A methionine on one helix of FliT, a flagellar assembly protein from Bacillota, lay where all three binding loops of the starting nanobody met their target. Every structure and outcome described here was predicted, and none came from a binding experiment.

Target sequence: MNRLISLYNITEELYDLLQQETDSKEREALIAKVNNLMEERGEQMDLLSPPYSEAEKATAQEVIRLNQLIEQCMLSLFDALKLEMKQMKKQKQSNRKYANPYETIQARDGMFLDRKK

Starting nanobody: DVQLVESGGGLVQPGGSLRLSCAASGFTSSIKVMSWFRQAPGKEREFIGAIYVIFGLTYYADSEKGRFTISRDNSKNTLYLQMNSLRPEDTAVYYCAASQNLRGSPPEFGFYWGQGTLVTVSS

Here is the predicted structure of the unmutated complex.
Amino acid sequence: MNRLISLYNITEELYDLLQQETDSKEREALIAKVNNLMEERGEQMDLLSPPYSEAEKATAQEVIRLNQLIEQCMLSLFDALKLEMKQMKKQKQSNRKYANPYETIQARDGMFLDRKK
Amino acid sequence: DVQLVESGGGLVQPGGSLRLSCAASGFTSSIKVMSWFRQAPGKEREFIGAIYVIFGLTYYADSEKGRFTISRDNSKNTLYLQMNSLRPEDTAVYYCAASQNLRGSPPEFGFYWGQGTLVTVSS
Repeated sequence: MNRLISLYNITEELYDLLQQETDSKEREALIAKVNNLMEERGEQMDLLSPPYSEAEKATAQEVIRLNQLIEQCMLSLFDALKLEMKQMKKQKQSNRKYANPYETIQARDGMFLDRKK
Repeated sequence: DVQLVESGGGLVQPGGSLRLSCAASGFTSSIKVMSWFRQAPGKEREFIGAIYVIFGLTYYADSEKGRFTISRDNSKNTLYLQMNSLRPEDTAVYYCAASQNLRGSPPEFGFYWGQGTLVTVSS
């Protein structure tokens, strides 16, 4: 019996998941699914121990091959996430600066709360 | 959790050899993959190769053929990188990395990094 089949299937599912086109709206859900599959992989790996049969070694080599492809997909995903987070920070800072004391200074006759602290 | 300490770096002449070590400590029973990377000044970090601990299998980047050998001492939780026929372009900081899953990818996915050891290949 090949004990690595479940590990292979989870690894293939993870690769297939990362091949889906996703925009920024779907990325949080994608990351959650990726994290779940990686946890399942960890659990399956914890069930394995040497020695391995020749069939199991061949399956392990396929898992390793797929994993290297997965790594490239993950690098691309993380690069995209880093860019999106940077853009969100810039937009948030711009909105705060636009609502800064410059607008509160134009308020008529009233006292202003000190927005600096 | 897992701590990694590289050693064995230094100054070596072209054509020389060095053996780097990476000692793992902490929660090491969970380690599934150990890897070597390097980063030359002004360049991106480059994958050298990995040993998949649970399978006892090694893999090397396509660009690293024949000069570098990865091995591991299971009893010491120590990863080695044997580098032969060194060239000036091998000058870089060499990093050990470890993962609790099959990923040899960035730290965001539970990857642990050592602090690095400098290798300088120069006359």

That methionine was the target's M45, touched by the binder's K32 in CDR1, I54 in CDR2 and L102 in CDR3. CDR2 also gathered around the target's I64, while CDR3 reached its M38, N67 and E71. Numbering runs sequentially along each chain rather than by an antibody scheme. Each candidate was built on, and compared with, the best design so far, called the working design.

## Candidate 1: L102Q

L102Q ranked lower than the starting design. The leucine had rested against the target's M45 while its backbone hydrogen-bonded to N67. The glutamine variant could not be placed reliably, so it is only an inference that a polar amide made a poor partner for the greasy methionine.

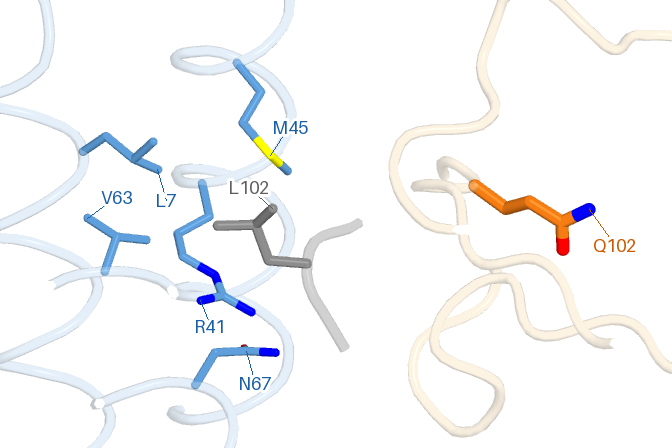
L102Q overlaid on the earlier pose, with the old side chain gray, the new one orange, and target residues including M45 and N67 blue. In every panel, a dashed line is a polar contact in that particular model; the discussion ignores those that don't recur across predictions.

## Candidate 2: N101D

N101D left the ranking about level and was not kept. Although the pose shifted, asparagine and aspartate alike only grazed the target's M45, which suggests that this CDR3 side chain contributed little to the interface.

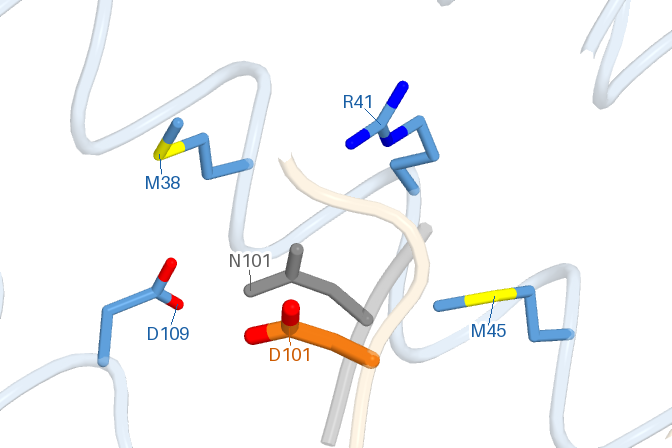
N101D near the target's M38, R41 and M45.

## Candidate 3: R103F

The calculation favored R103F, which entered the working design. Arginine had leaned on the target's M38 alone, whereas phenylalanine also met N67, I70 and E71. As the pose shifted, the binder's L57 reached the target's A60 and its S105 gained a hydrogen bond to E71. A flat, nonpolar ring probably suited the surface around M38 and I70 better than a flexible, charged chain.

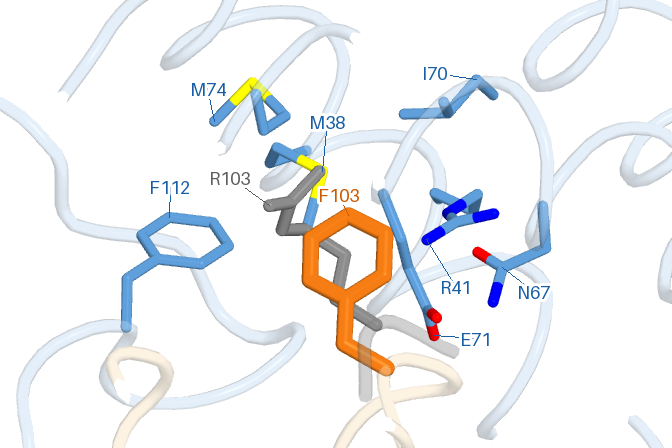
R103F among the target's M38, N67, I70 and E71.

## Candidate 4: Y52E

With Y52E, the nanobody ranked far lower. Its CDR2 tyrosine had lain against the target's I64, and no dependable pose emerged with glutamate. Replacing a broad ring with a carboxylate beside a hydrocarbon side chain plausibly cost packing and left a charge poorly solvated.

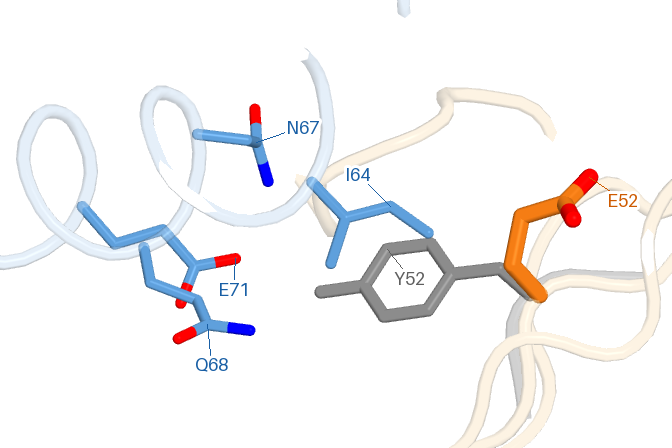
The binder's Y52E overlaid on the earlier pose, near the target's I64, N67 and Q68.

## Candidate 5: Y52W + F55Y

Y52W + F55Y was strongly disfavored by the calculation. The binder's Y52 had touched the target's I64, and F55 had sat against L4, A60 and I64. Both positions stayed aromatic, yet the complex could not be modelled with confidence. The bulkier indole, the added hydroxyl or both may have been responsible.

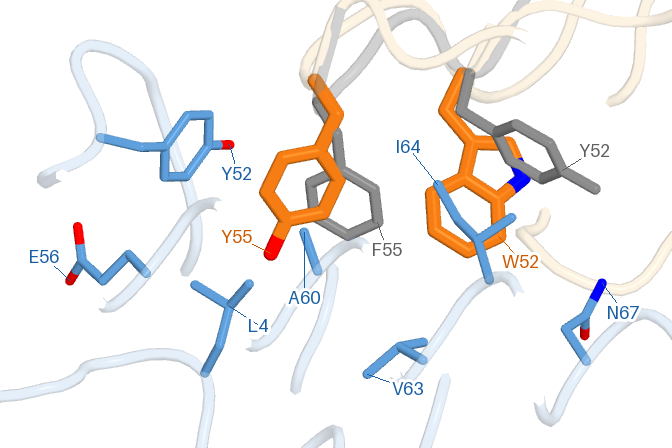
Y52W + F55Y overlaid on the earlier pose, beside the target's L4, A60 and I64.

## Candidate 6: F111D

F111D ranked higher and was carried forward. This CDR3 phenylalanine had made no lasting contact with the target, but aspartate formed a salt bridge with the target's R115. The pose also moved, and the binder's Y52 gained a hydrogen bond to the target's Q68. Trading an idle ring for a complementary charge was a likely source of the gain.

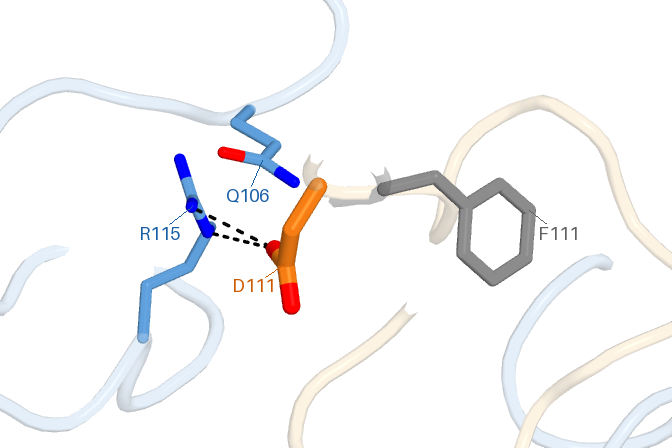
F111D with the target's Q106 and R115.

## Candidate 7: G104A

G104A ranked far below the working design. The glycine's backbone had hydrogen-bonded to the target's E71, and with alanine the binder's placement became uncertain. Glycine fits tight spaces and adopts backbone angles that other residues resist, so even a methyl group may have disturbed this stretch of CDR3.

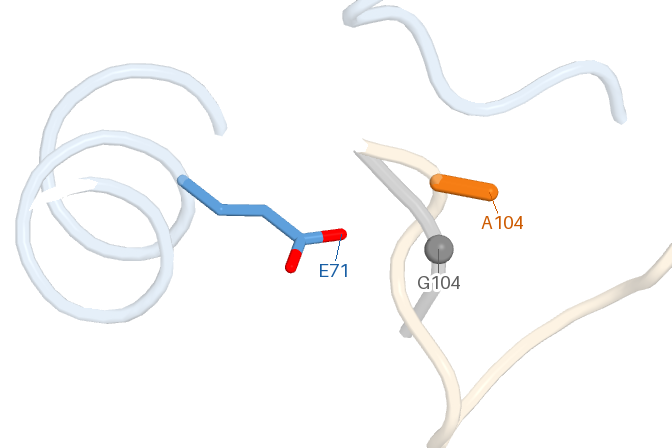
G104A beside the target's E71.

## Candidate 8: G104P + E108G

The calculation heavily disfavored G104P + E108G. Before the changes, G104 had bonded through its backbone to the target's E71, and E108 had touched the target's L75. No trustworthy pose remained afterward. Proline restricts the backbone and has no amide hydrogen to donate, which could explain the drop, but its effect could not be separated from that of E108G.

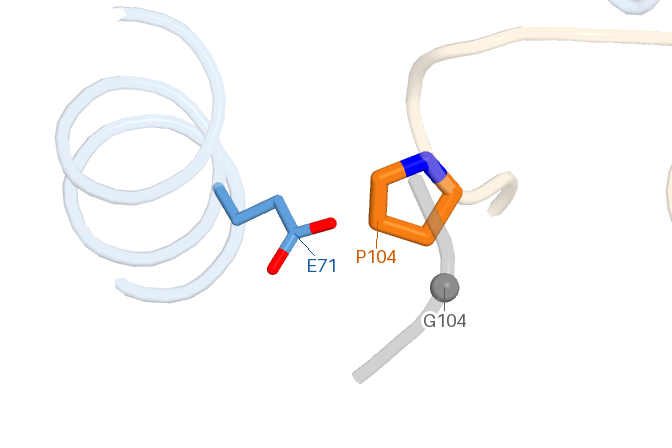
G104P overlaid on the earlier pose, next to the target's E71.

## Candidate 9: F109K

F109K sent the design far lower in the ranking. The CDR3 phenylalanine had pressed against the target's M74, and the lysine variant had no reliable placement. Aromatic rings pair well with methionine, and a charged, flexible side chain was presumably a poor substitute.

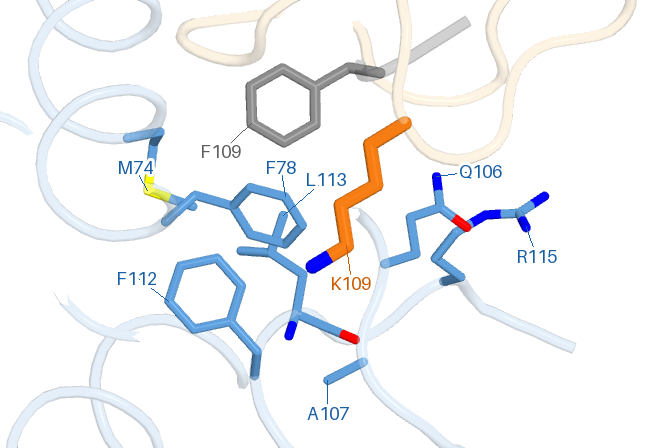
F109K overlaid on the earlier pose, near the target's M74, F78 and R115.

## Candidate 10: Y52M + F103H

Together, Y52M + F103H ranked far lower. The binder's Y52 had covered the target's I64 and hydrogen-bonded to Q68, while F103 had nestled among M38, N67, I70, E71 and M74. The new pose was too uncertain to read. Methionine lacks tyrosine's ring and hydroxyl, and histidine is smaller and more polar than phenylalanine, so either change could have contributed.

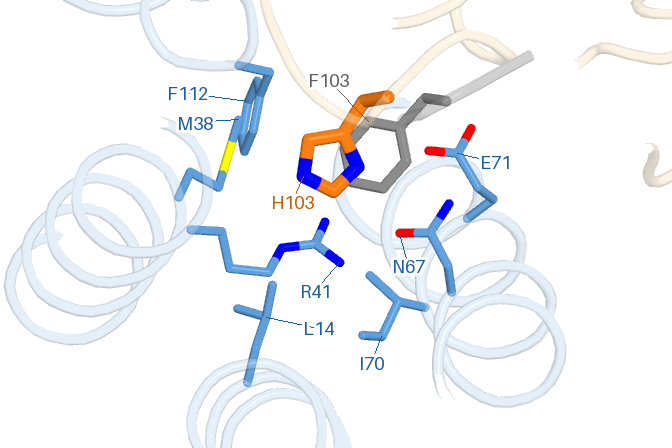
F103H among the target's M38, N67, I70 and E71.

## Candidate 11: L57F

L57F was sharply disfavored by the calculation. Leucine in CDR2 had fitted against the target's A60 and I64, whereas phenylalanine yielded no credible pose. Because both side chains are hydrophobic, size or shape was the likelier problem.

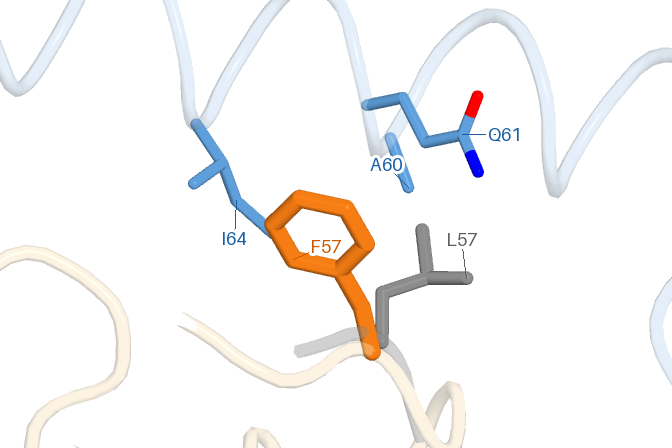
L57F near the target's A60, Q61 and I64.

## Candidate 12: L102I

The L102I candidate ranked far lower. Leucine had contacted the target's R41 and M45 and made a backbone hydrogen bond to N67, but its isomer left the pose unresolved. Isoleucine branches closer to the backbone and may have crowded it. Taken with L102Q, this suggested that the position needed leucine's shape as well as its nonpolar character.

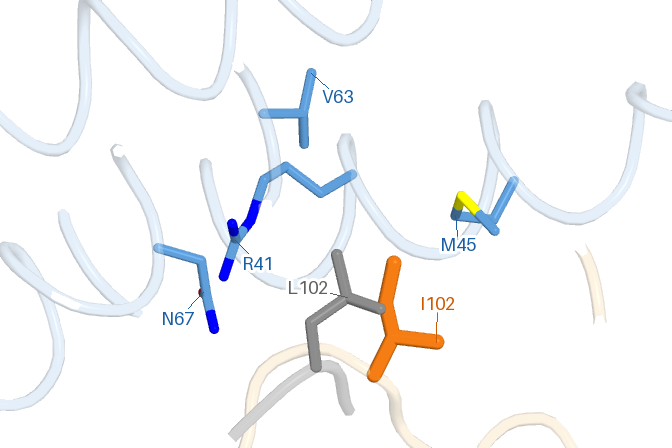
L102I beside the target's R41, M45 and N67.

## Candidate 13: S105Y

The calculation strongly disfavored S105Y. The serine side chain had hydrogen-bonded to the target's E71. Tyrosine instead lay against that glutamate and bonded to it through the backbone. Contact therefore survived, but a large ring apparently could not replace a small hydroxyl held close to the loop.

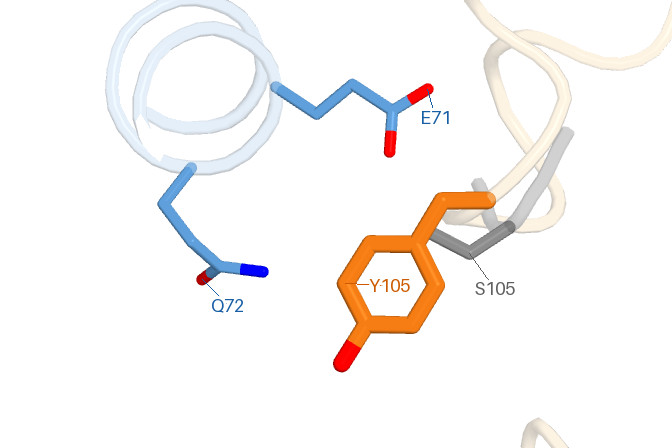
S105Y with the target's E71 and Q72.

## Candidate 14: F103S

F103S ranked lower. Where phenylalanine had spanned the target's M38, N67, I70, E71 and M74, serine merely brushed N67 and E71. A new contact between the binder's F109 and the target's F112 did not make up the difference. Like the earlier comparison with arginine, this pointed to a preference for nonpolar bulk at position 103.

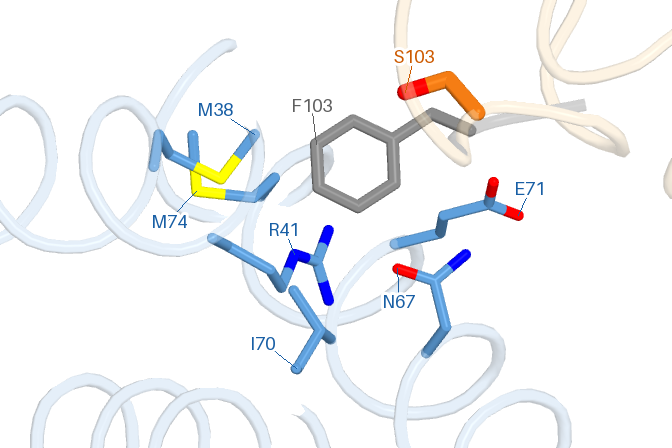
F103S among the target's M38, N67, I70, E71 and M74.

## Candidate 15: F55T + G104L

F55T + G104L ranked far beneath the working design. F55 had occupied a hydrophobic patch formed by the target's L4, L7, A60 and I64, and the backbone of G104 had bonded to the target's E71. The variant could not be positioned with any certainty. Given the result with G104A, losing the glycine may have been enough, so the cost of F55T alone remained unknown.

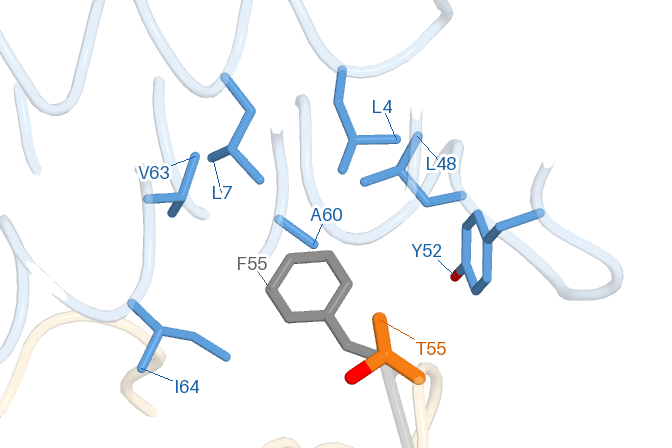
F55T overlaid on the earlier pose, near the target's L4, L7, A60 and I64.

## Candidate 16: I54K + P106T

I54K + P106T was favored by the calculation, and both changes joined the working design. Lysine kept isoleucine's contact with the target's M45 and its backbone hydrogen bond to the target's Y52. It also lay along D46 and hydrogen-bonded to the backbones of D46 and L48. Proline had simply rested on the target's E71, whereas threonine added backbone and side-chain hydrogen bonds to it and touched L75.

Elsewhere, the binder's K32 reached the target's G42, F55 reached M45 and L48, and E108 lost contact with L75. Both changes supplied hydrogen-bond donors where the target offered acceptors, a plausible benefit, although neither was tested alone.

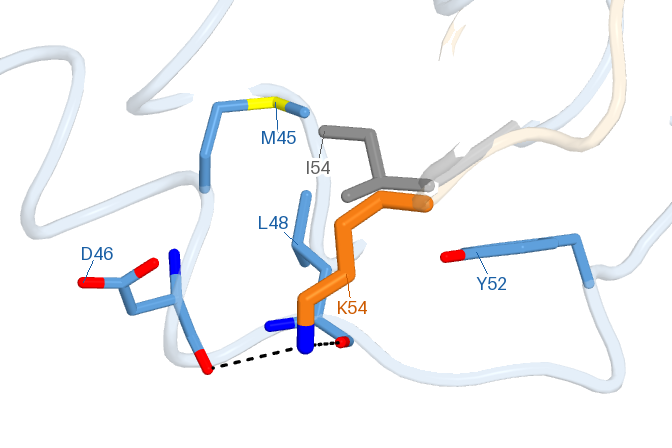
I54K with the target's M45, D46, L48 and Y52.

## Candidate 17: S105P

S105P ranked far lower. Serine had hydrogen-bonded to the target's E71 through both backbone and side chain. Proline only leaned against it, and the neighbouring T106 lost its own backbone bond to E71. As with tyrosine, removing the serine hydroxyl probably hurt, here compounded by the missing amide hydrogen.

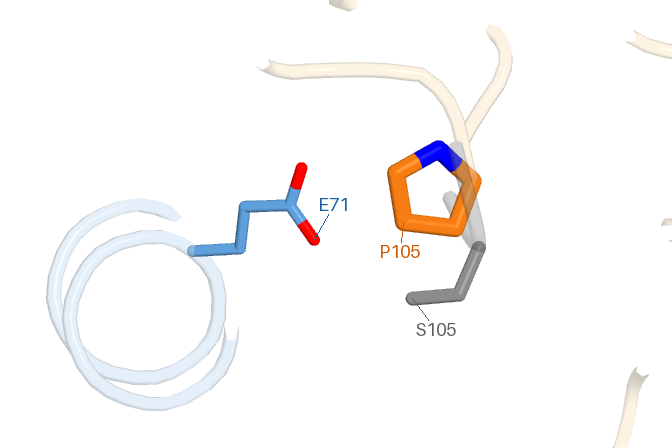
S105P beside the target's E71.

## The final design

Candidate 16 was the best overall. It carried I54K + R103F + P106T + F111D and ranked far higher than the start, with a confidently predicted interface.

Final nanobody: DVQLVESGGGLVQPGGSLRLSCAASGFTSSIKVMSWFRQAPGKEREFIGAIYVKFGLTYYADSEKGRFTISRDNSKNTLYLQMNSLRPEDTAVYYCAASQNLFGSTPEFGDYWGQGTLVTVSS

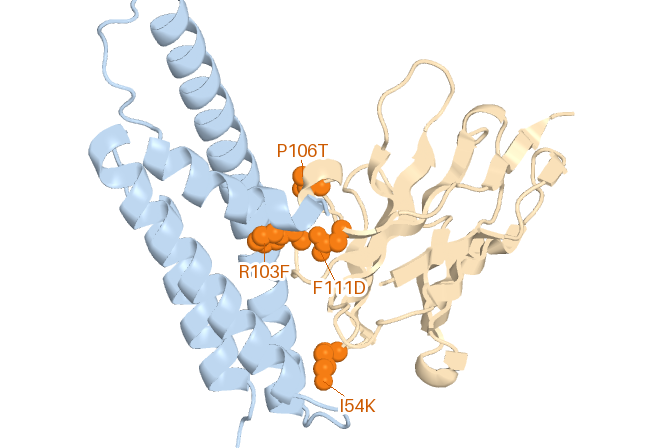
The whole final complex, with the target pale blue, the binder pale orange and the side chains that differ from the start as orange spheres.

## What the predictions favor against FliT

The predictions favored closely fitted nonpolar side chains bordered by hydrogen bonds. In CDR2, that meant tyrosine at 52 and leucine at 57 against the target's I64, with F55 in the patch around the target's L4, L7 and A60, though F55 was never varied alone. Beside the target's M45, the binder's K32 paired with D46 and K54 reached the target's backbone.

In CDR3, the preferred side chains were leucine at 102 against the target's M45, phenylalanine at 103 near M38 and I70, and phenylalanine at 109 on M74, L75 and F78. Between them, the binder's G104, S105 and T106 surrounded the target's E71 with hydrogen bonds. Aspartate was favored over phenylalanine at 111, but its salt bridge was absent from the final contacts, leaving the reason uncertain.

The calculation argued against charged or small polar replacements at the packing positions, any side chain at 104, and tyrosine or proline at 105. Even conservative hydrophobic swaps at 57 and 102 ranked far lower, so the predictions favored matching this surface in shape as well as in chemistry.